The target is a BON domain-containing protein from an unclassified Rhizobium, possibly a single domain of it.

Target sequence: MFVNDIIPIGDDALSVAVRNRLQLELGLSHEAVRATVASGVVTLKGRLGSSGTREAAGATVASVRGVRRVVNDISTARTLGRFF

Starting nanobody, numbered sequentially along the chain: QVQLVESGGGLVQAGGSLRLSCAVSGRTSSTKTMGWFRQAPGKEREFVAGILWRVGLTYVADSAKGRFTISRDNAKNSVYLQMDSLKPEDTALYYCAAAKKNIYGPDIPAEDFDYWGQGTQVTVSS

Structure prediction before any mutation:
């Protein structure tokens, strides 16, 4: 029986595709970056060590077929590796 | 926190060009996505173009594709909208907007933007 998957069953499939792409292309586990999908809009949350990796995650997800928009809410908490 | 000041609007003949500017000041490190919106009388504010500040990736709404280009100048903390092949239906109040998050896509709702300018009027006469 379907609920919320009537018209865009693709949200569940899209969530899998996004997660697979993040893992395969960037090595980012679901523990590091969480992706939630609603109506083709992907929200990324999590904590990464660099803004470059955060931007790569956003661009990678935005390239997945079926993604309408990405909101990249990943934080880049600087650790003891910051320059001082 | 963040202040946005638009300029460059005005009256132009159909087929003409205008370049809008948006000067960004204040806590500019908190601005990750810049956008242009427009609002014609009696209509809701609509997305025109966006740019991811750090990486320079751009998006343009379908209604402006091929005619409008968004760009940035990091040294001047400024964002530009080059508007070519202007039509009377482009007449609107144009707003610069900034978001604290990186937002990807050619149609971003106004609610995703945190800071707004006061707008600059563009009027295209036939």

Nothing here is measured in a laboratory: all structures and outcomes are computed predictions.

The first design introduces p.Arg54Ser in the binder's CDR2, where the arginine packs against target Ser51 and hydrogen-bonds to it. Set against the starting nanobody, the variant is a weaker predicted binder. It has no reliable docking position, perhaps because serine is too short to replace those contacts.

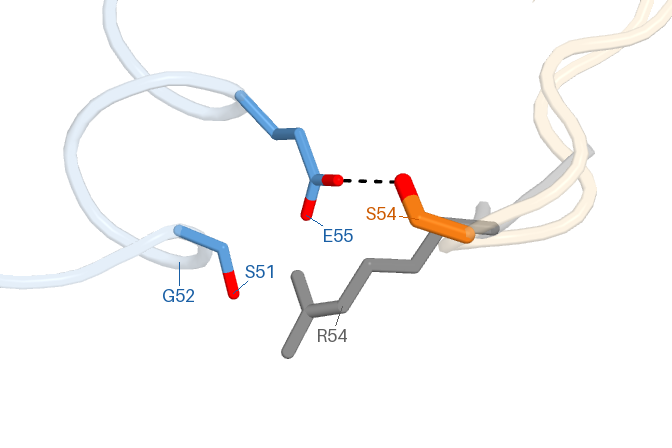
The p.Arg54Ser site near target Ser51, Gly52 and Glu55, with the old side chain gray, the new one orange and target residues blue. These views use one predicted model apiece and draw its polar contacts as dashes; the text follows the consensus of the predictions, so the two can differ.

In CDR1, p.Lys32Tyr replaces a lysine lying close to the like charge of target Arg54. The substitution is predicted to disfavor complex formation, and no dependable pose emerges. Removing a repulsion might seem helpful, but a rigid ring may fit here less well than a flexible lysine.

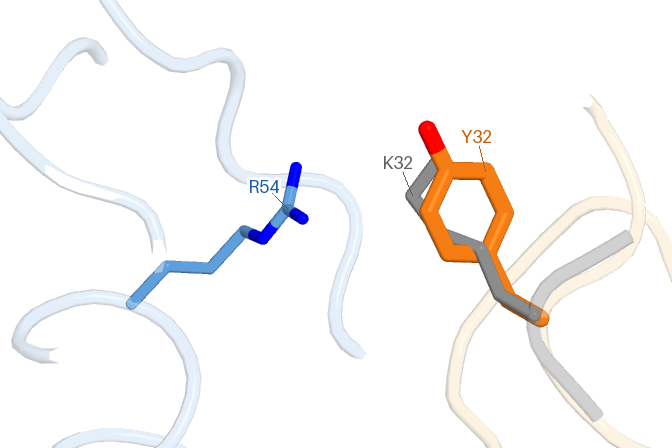
The p.Lys32Tyr site beside target Arg54.

Binder Tyr104, in CDR3, packs against target Gly58, Ala59, Ala62, Val70 and Asn72, hydrogen-bonds to Asn72, and pairs its backbone with that of Val70. If we introduce p.Tyr104Leu, predicted binding becomes far looser. The binder's placement is uncertain. Small helix residues such as glycine and alanine leave room for a flat ring, which leucine probably cannot replace.

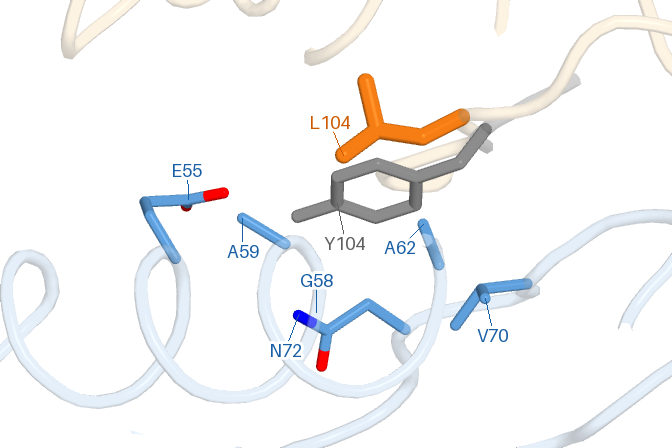
The p.Tyr104Leu site among target Glu55, Gly58, Ala59, Ala62, Val70 and Asn72.

Also in CDR3, p.Lys101Leu replaces a lysine that packs on target Asp73 and forms a salt bridge with it. This variant is a stronger predicted binder than the starting nanobody and becomes the current lead. Leucine keeps the packing, and binder Arg54 now rests against target Glu55. Nonpolar contact may matter more here than the salt bridge, whose benefit can be offset by the cost of shedding water.

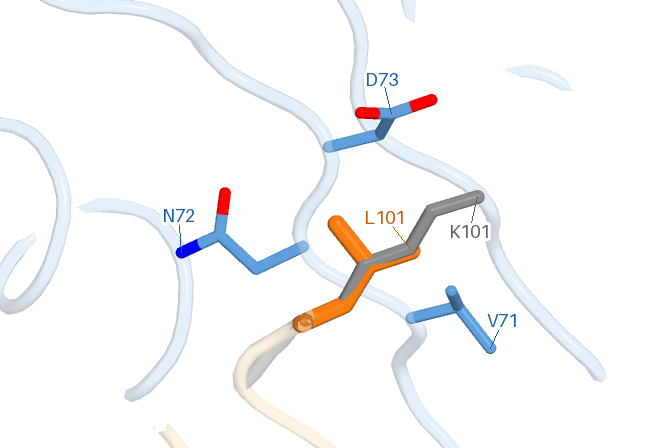
The p.Lys101Leu site near target Val71, Asn72 and Asp73.

The next design combines p.Arg54Ser, p.Val55Ser and p.Lys100Glu. Binder Arg54 and Val55 both pack on target Glu55, while Lys100, in CDR3, makes no lasting target contact. Together the substitutions are predicted to favor complex formation, and all three pass into the current lead. Ser54 hydrogen-bonds to target Glu55, Ser55 only grazes it, and Glu100 has no stable partner. Small hydroxyl groups may suit that carboxylate, but no single substitution can take the credit, especially as p.Arg54Ser alone fares worse in the starting sequence.

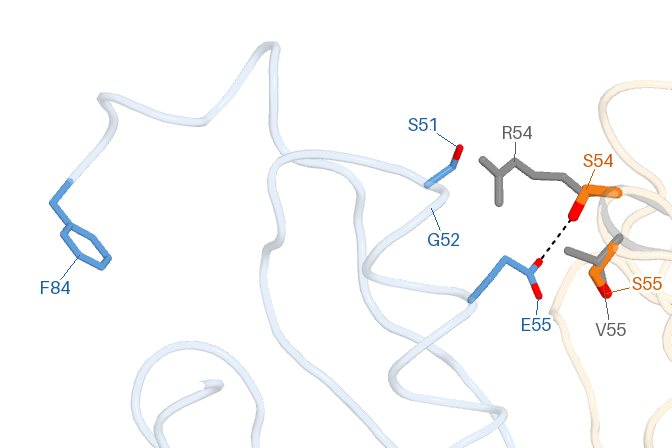
The p.Arg54Ser and p.Val55Ser sites, with target Ser51, Gly52, Glu55 and Phe84.

Binder Ile103 and Pro109, both in CDR3, pack on target Arg69, and Tyr104 now also hydrogen-bonds to target Glu55. With p.Ile103Gly, p.Tyr104Phe and p.Pro109Arg, we expect much looser binding than for the current lead. No credible complex is modelled. Lost packing, the missing hydroxyl and a positive charge beside Arg69 could each contribute.

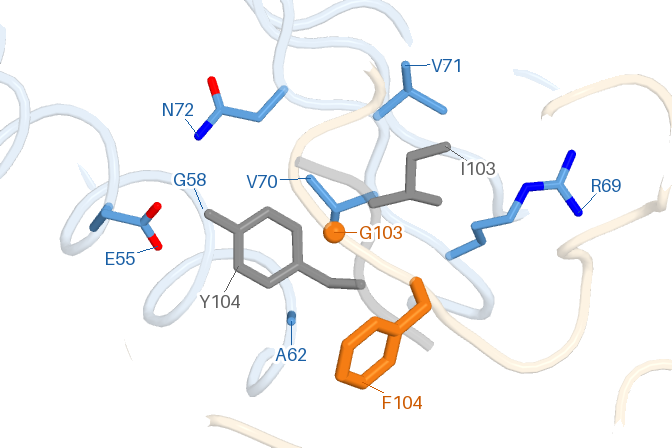
The p.Tyr104Phe and p.Ile103Gly substitutions overlaid on the earlier pose, near target Glu55, Gly58, Ala62 and Arg69 to Asn72.

Another design joins p.Ser54Arg, p.Leu101Phe and p.Tyr104Phe, altering the binder's two hydrogen bonds from serine and tyrosine to target Glu55 and its packing on Asp73. Beside the current lead, it is a far weaker predicted binder. Its pose is unresolved. Losing both hydroxyls is one plausible cause, and extra bulk at position 101 is another.

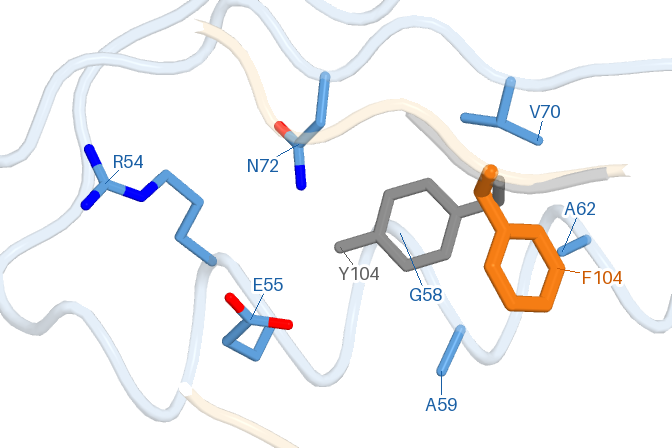
The p.Tyr104Phe substitution overlaid on the earlier pose, near target Glu55, Gly58, Ala59, Ala62, Val70 and Asn72.

The substitution p.Leu101Asn puts an amide in place of the leucine resting on target Asp73. It is predicted to disfavor complex formation strongly, leaving no settled pose. Asparagine is close to leucine in size, so this position probably needs the nonpolar surface that leucine, and to some extent lysine, supplies.

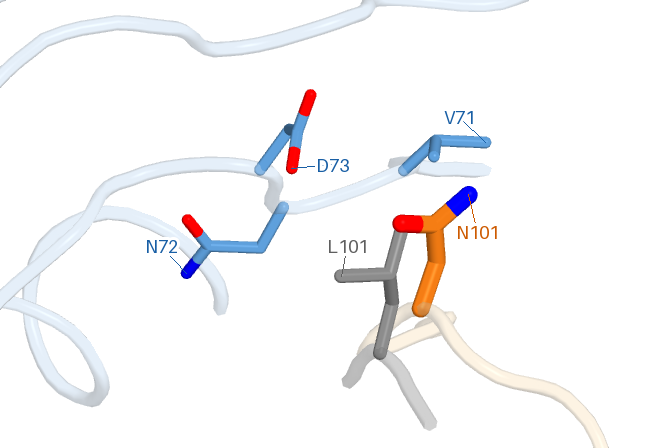
The p.Leu101Asn site near target Val71, Asn72 and Asp73.

Binder Leu52 in CDR2 grazes target Glu55, while in CDR3 Pro106 grazes Arg68 and Asp112 forms a salt bridge with Arg69. If we introduce p.Leu52Met, p.Pro106Gln and p.Asp112Leu, predicted binding loosens greatly. The docking is unreliable. Leucine cannot form the salt bridge, though the other two substitutions may share the blame.

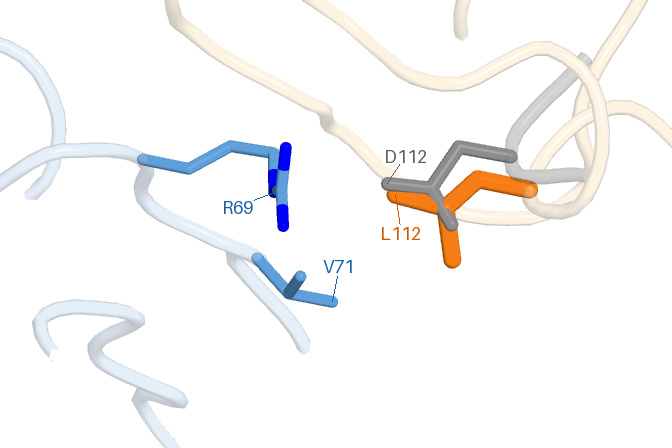
The p.Asp112Leu site near target Arg69 and Val71.

In CDR3, p.Asn102Val replaces a residue that hydrogen-bonds to target Glu55 and pairs backbone to backbone with Asn72. The variant is a much weaker predicted binder than the current lead and finds no clear position. Valine branches right next to the main chain and may crowd that backbone pairing.

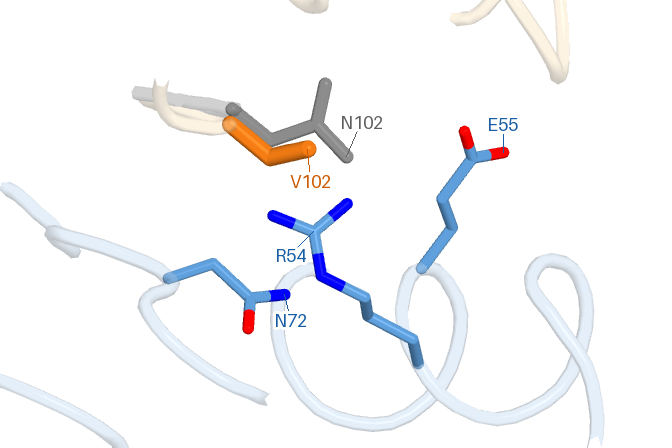
The p.Asn102Val site near target Arg54, Glu55 and Asn72.

The combination of p.Ser54Tyr, p.Asn102Asp and p.Asp112Gly changes two binder residues bonded to target Glu55 and the one paired with Arg69. It is predicted to disfavor complex formation heavily, and no trustworthy pose results. Aspartate could repel Glu55, tyrosine could crowd it, and glycine gives up the salt bridge, but these effects cannot be separated.

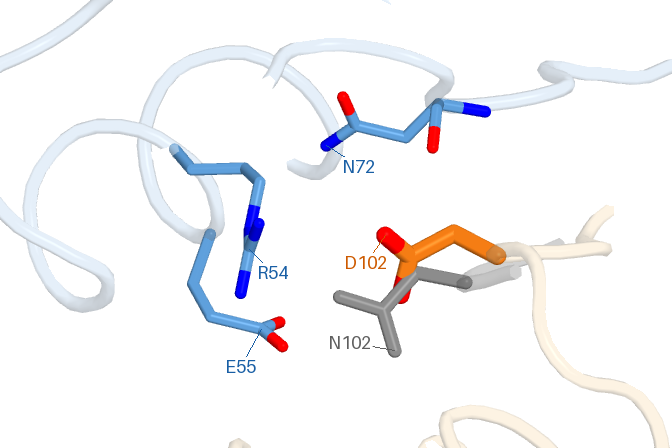
The p.Asn102Asp substitution overlaid on the earlier pose, near target Arg54, Glu55 and Asn72.

Binder Leu52 makes only glancing contact with target Glu55. If we introduce p.Leu52Lys alone, we expect far looser binding. The complex is poorly defined, although lysine and glutamate carry opposite charges. The contacts do not explain this; the leucine may help support the binder's own loops.

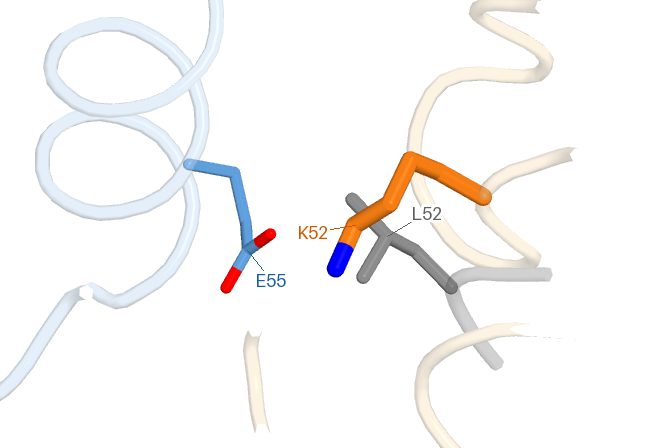
The p.Leu52Lys site beside target Glu55.

The substitution p.Pro109Tyr replaces the CDR3 proline that packs on target Arg69. Against the current lead, the variant is a far weaker predicted binder, with no firm placement. Tyrosine can stack on arginine, but proline's compactness and constrained backbone may be what holds this loop in shape.

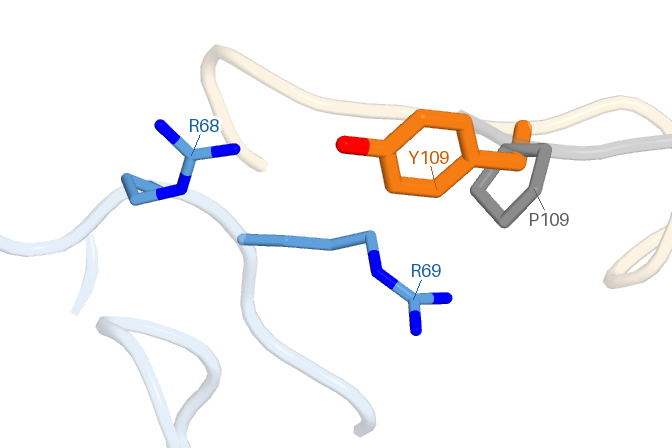
The p.Pro109Tyr site near target Arg68 and Arg69.

Binder Ser54 and Tyr104 hydrogen-bond to target Glu55, which Ser55 merely brushes. Changing them through p.Ser54Thr, p.Ser55Tyr and p.Tyr104Phe is predicted to disfavor complex formation strongly. No convincing pose appears. All three designs containing Phe104 fare badly, suggesting that the hydroxyl matters, although none tests its loss alone.

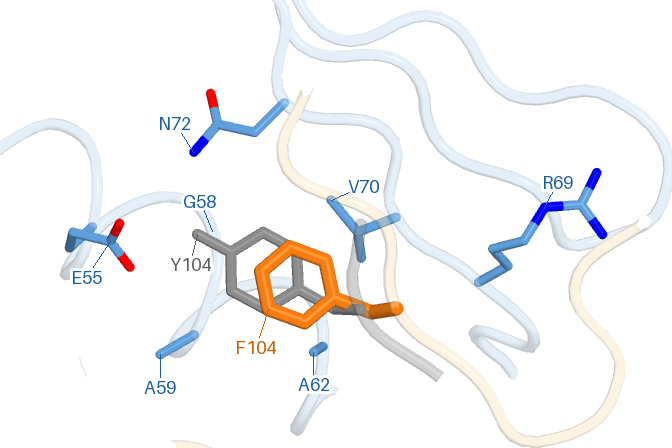
The p.Tyr104Phe substitution overlaid on the earlier pose, near target Glu55, Gly58, Ala59, Ala62, Arg69, Val70 and Asn72.

In CDR2, binder Tyr59 lightly touches target Ala62. With p.Tyr59His, predicted binding is much looser than for the current lead, and the orientation is uncertain. So faint a contact does not account for so large a change.

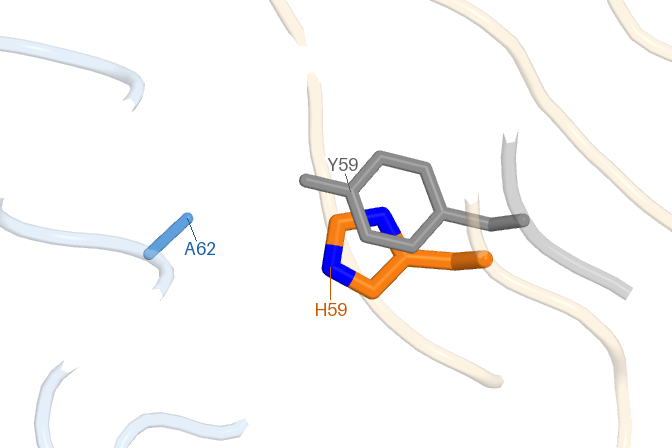
The p.Tyr59His site beside target Ala62.

The substitution p.Tyr104Ile replaces the tyrosine that spans the target's helix and strand and hydrogen-bonds to Glu55 and Asn72. The variant is a far weaker predicted binder than the current lead. Isoleucine keeps the backbone bond to Val70 and the packing on Gly58 and Ala62, but loses both other hydrogen bonds and the packing on Ala59, Val70 and Asn72.

Elsewhere, binder Tyr59 and Asn102 gain packing on target Ala62 and Asn72, respectively, while Leu101 leaves Asp73 and Lys32 moves away from target Arg54. Backbone pairing and a smaller hydrophobic group apparently cannot stand in for the whole tyrosine.

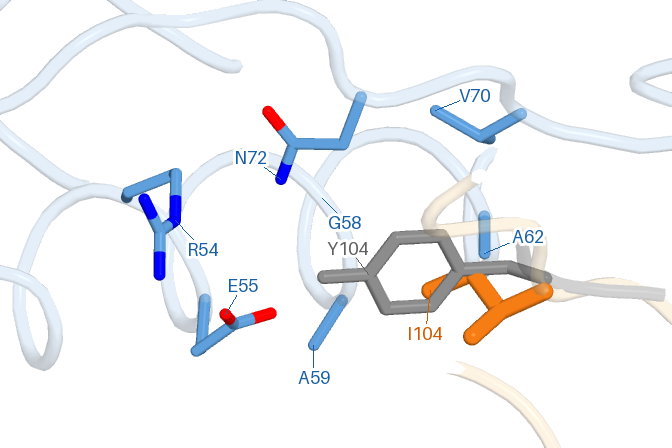
The p.Tyr104Ile site among target Arg54, Glu55, Gly58, Ala59, Ala62, Val70 and Asn72.

The substitution p.Asn102Gly removes the side chain from the binder residue that hydrogen-bonds to target Glu55 and pairs its backbone with Asn72. It is predicted to favor complex formation and joins the current lead. The Glu55 bond disappears, the backbone pairing survives, and binder Lys32 now packs on target Arg54. Taken with the valine result, this suggests that room for a close backbone approach matters more than the side-chain bond.

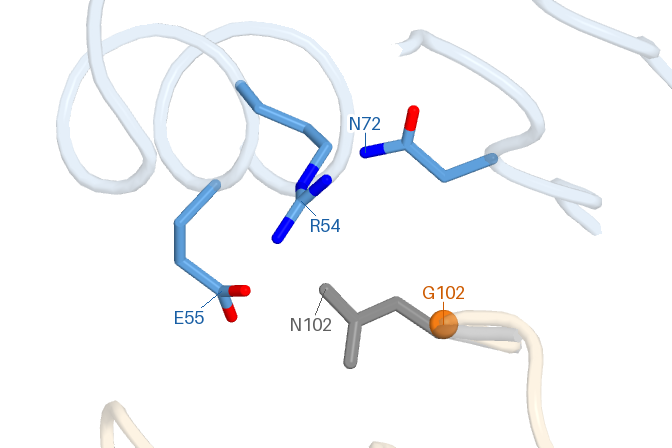
The p.Asn102Gly site near target Arg54, Glu55 and Asn72.

This design is the best overall, carrying p.Arg54Ser, p.Val55Ser, p.Lys100Glu, p.Lys101Leu and p.Asn102Gly. Its predicted binding is far better than that of the starting nanobody, though confidence in the modelled interface is only moderate.

Final sequence: QVQLVESGGGLVQAGGSLRLSCAVSGRTSSTKTMGWFRQAPGKEREFVAGILWSSGLTYVADSAKGRFTISRDNAKNSVYLQMDSLKPEDTALYYCAAAELGIYGPDIPAEDFDYWGQGTQVTVSS

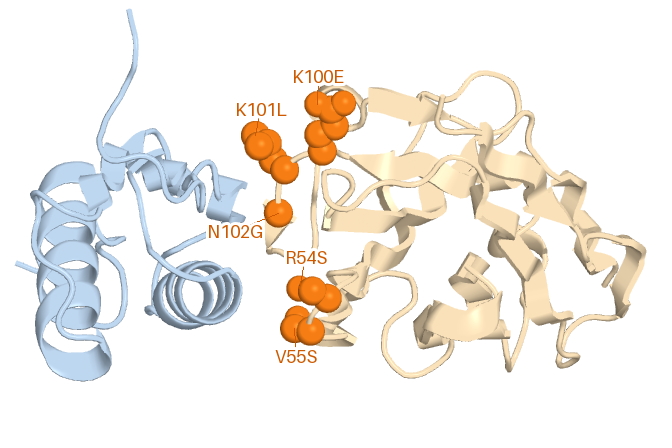
The whole final complex, with the target pale blue, the binder pale orange and side chains that differ from the start as orange spheres.

Against this target, the predictions favor a CDR3 that lies along the strand from Arg69 to Asn72, with binder Gly102 and Tyr104 pairing backbones with target Asn72 and Val70. They favor tyrosine at position 104, covering the helix at Gly58, Ala59 and Ala62 and bonding to Glu55 and Asn72. Position 102 does best with no side chain, and position 101 with a nonpolar leucine against Asp73.

Target Arg69 is held by packing from binder Ile103, Ile108 and Pro109, a backbone hydrogen bond from Asp107 and a salt bridge from Asp112, although of these only Pro109 is tested alone. At the edges, binder Lys32 packs on target Arg54 and Leu57 on Ala59. Serines at binder positions 54 and 55 are favored only as part of a combination with Glu100.

The predictions argue against aliphatic residues at binder position 104, valine at 102, asparagine at 101 and tyrosine at 32 or 109. They also favor keeping Leu52 and Tyr59, whose slight contacts understate the predicted cost of replacing them.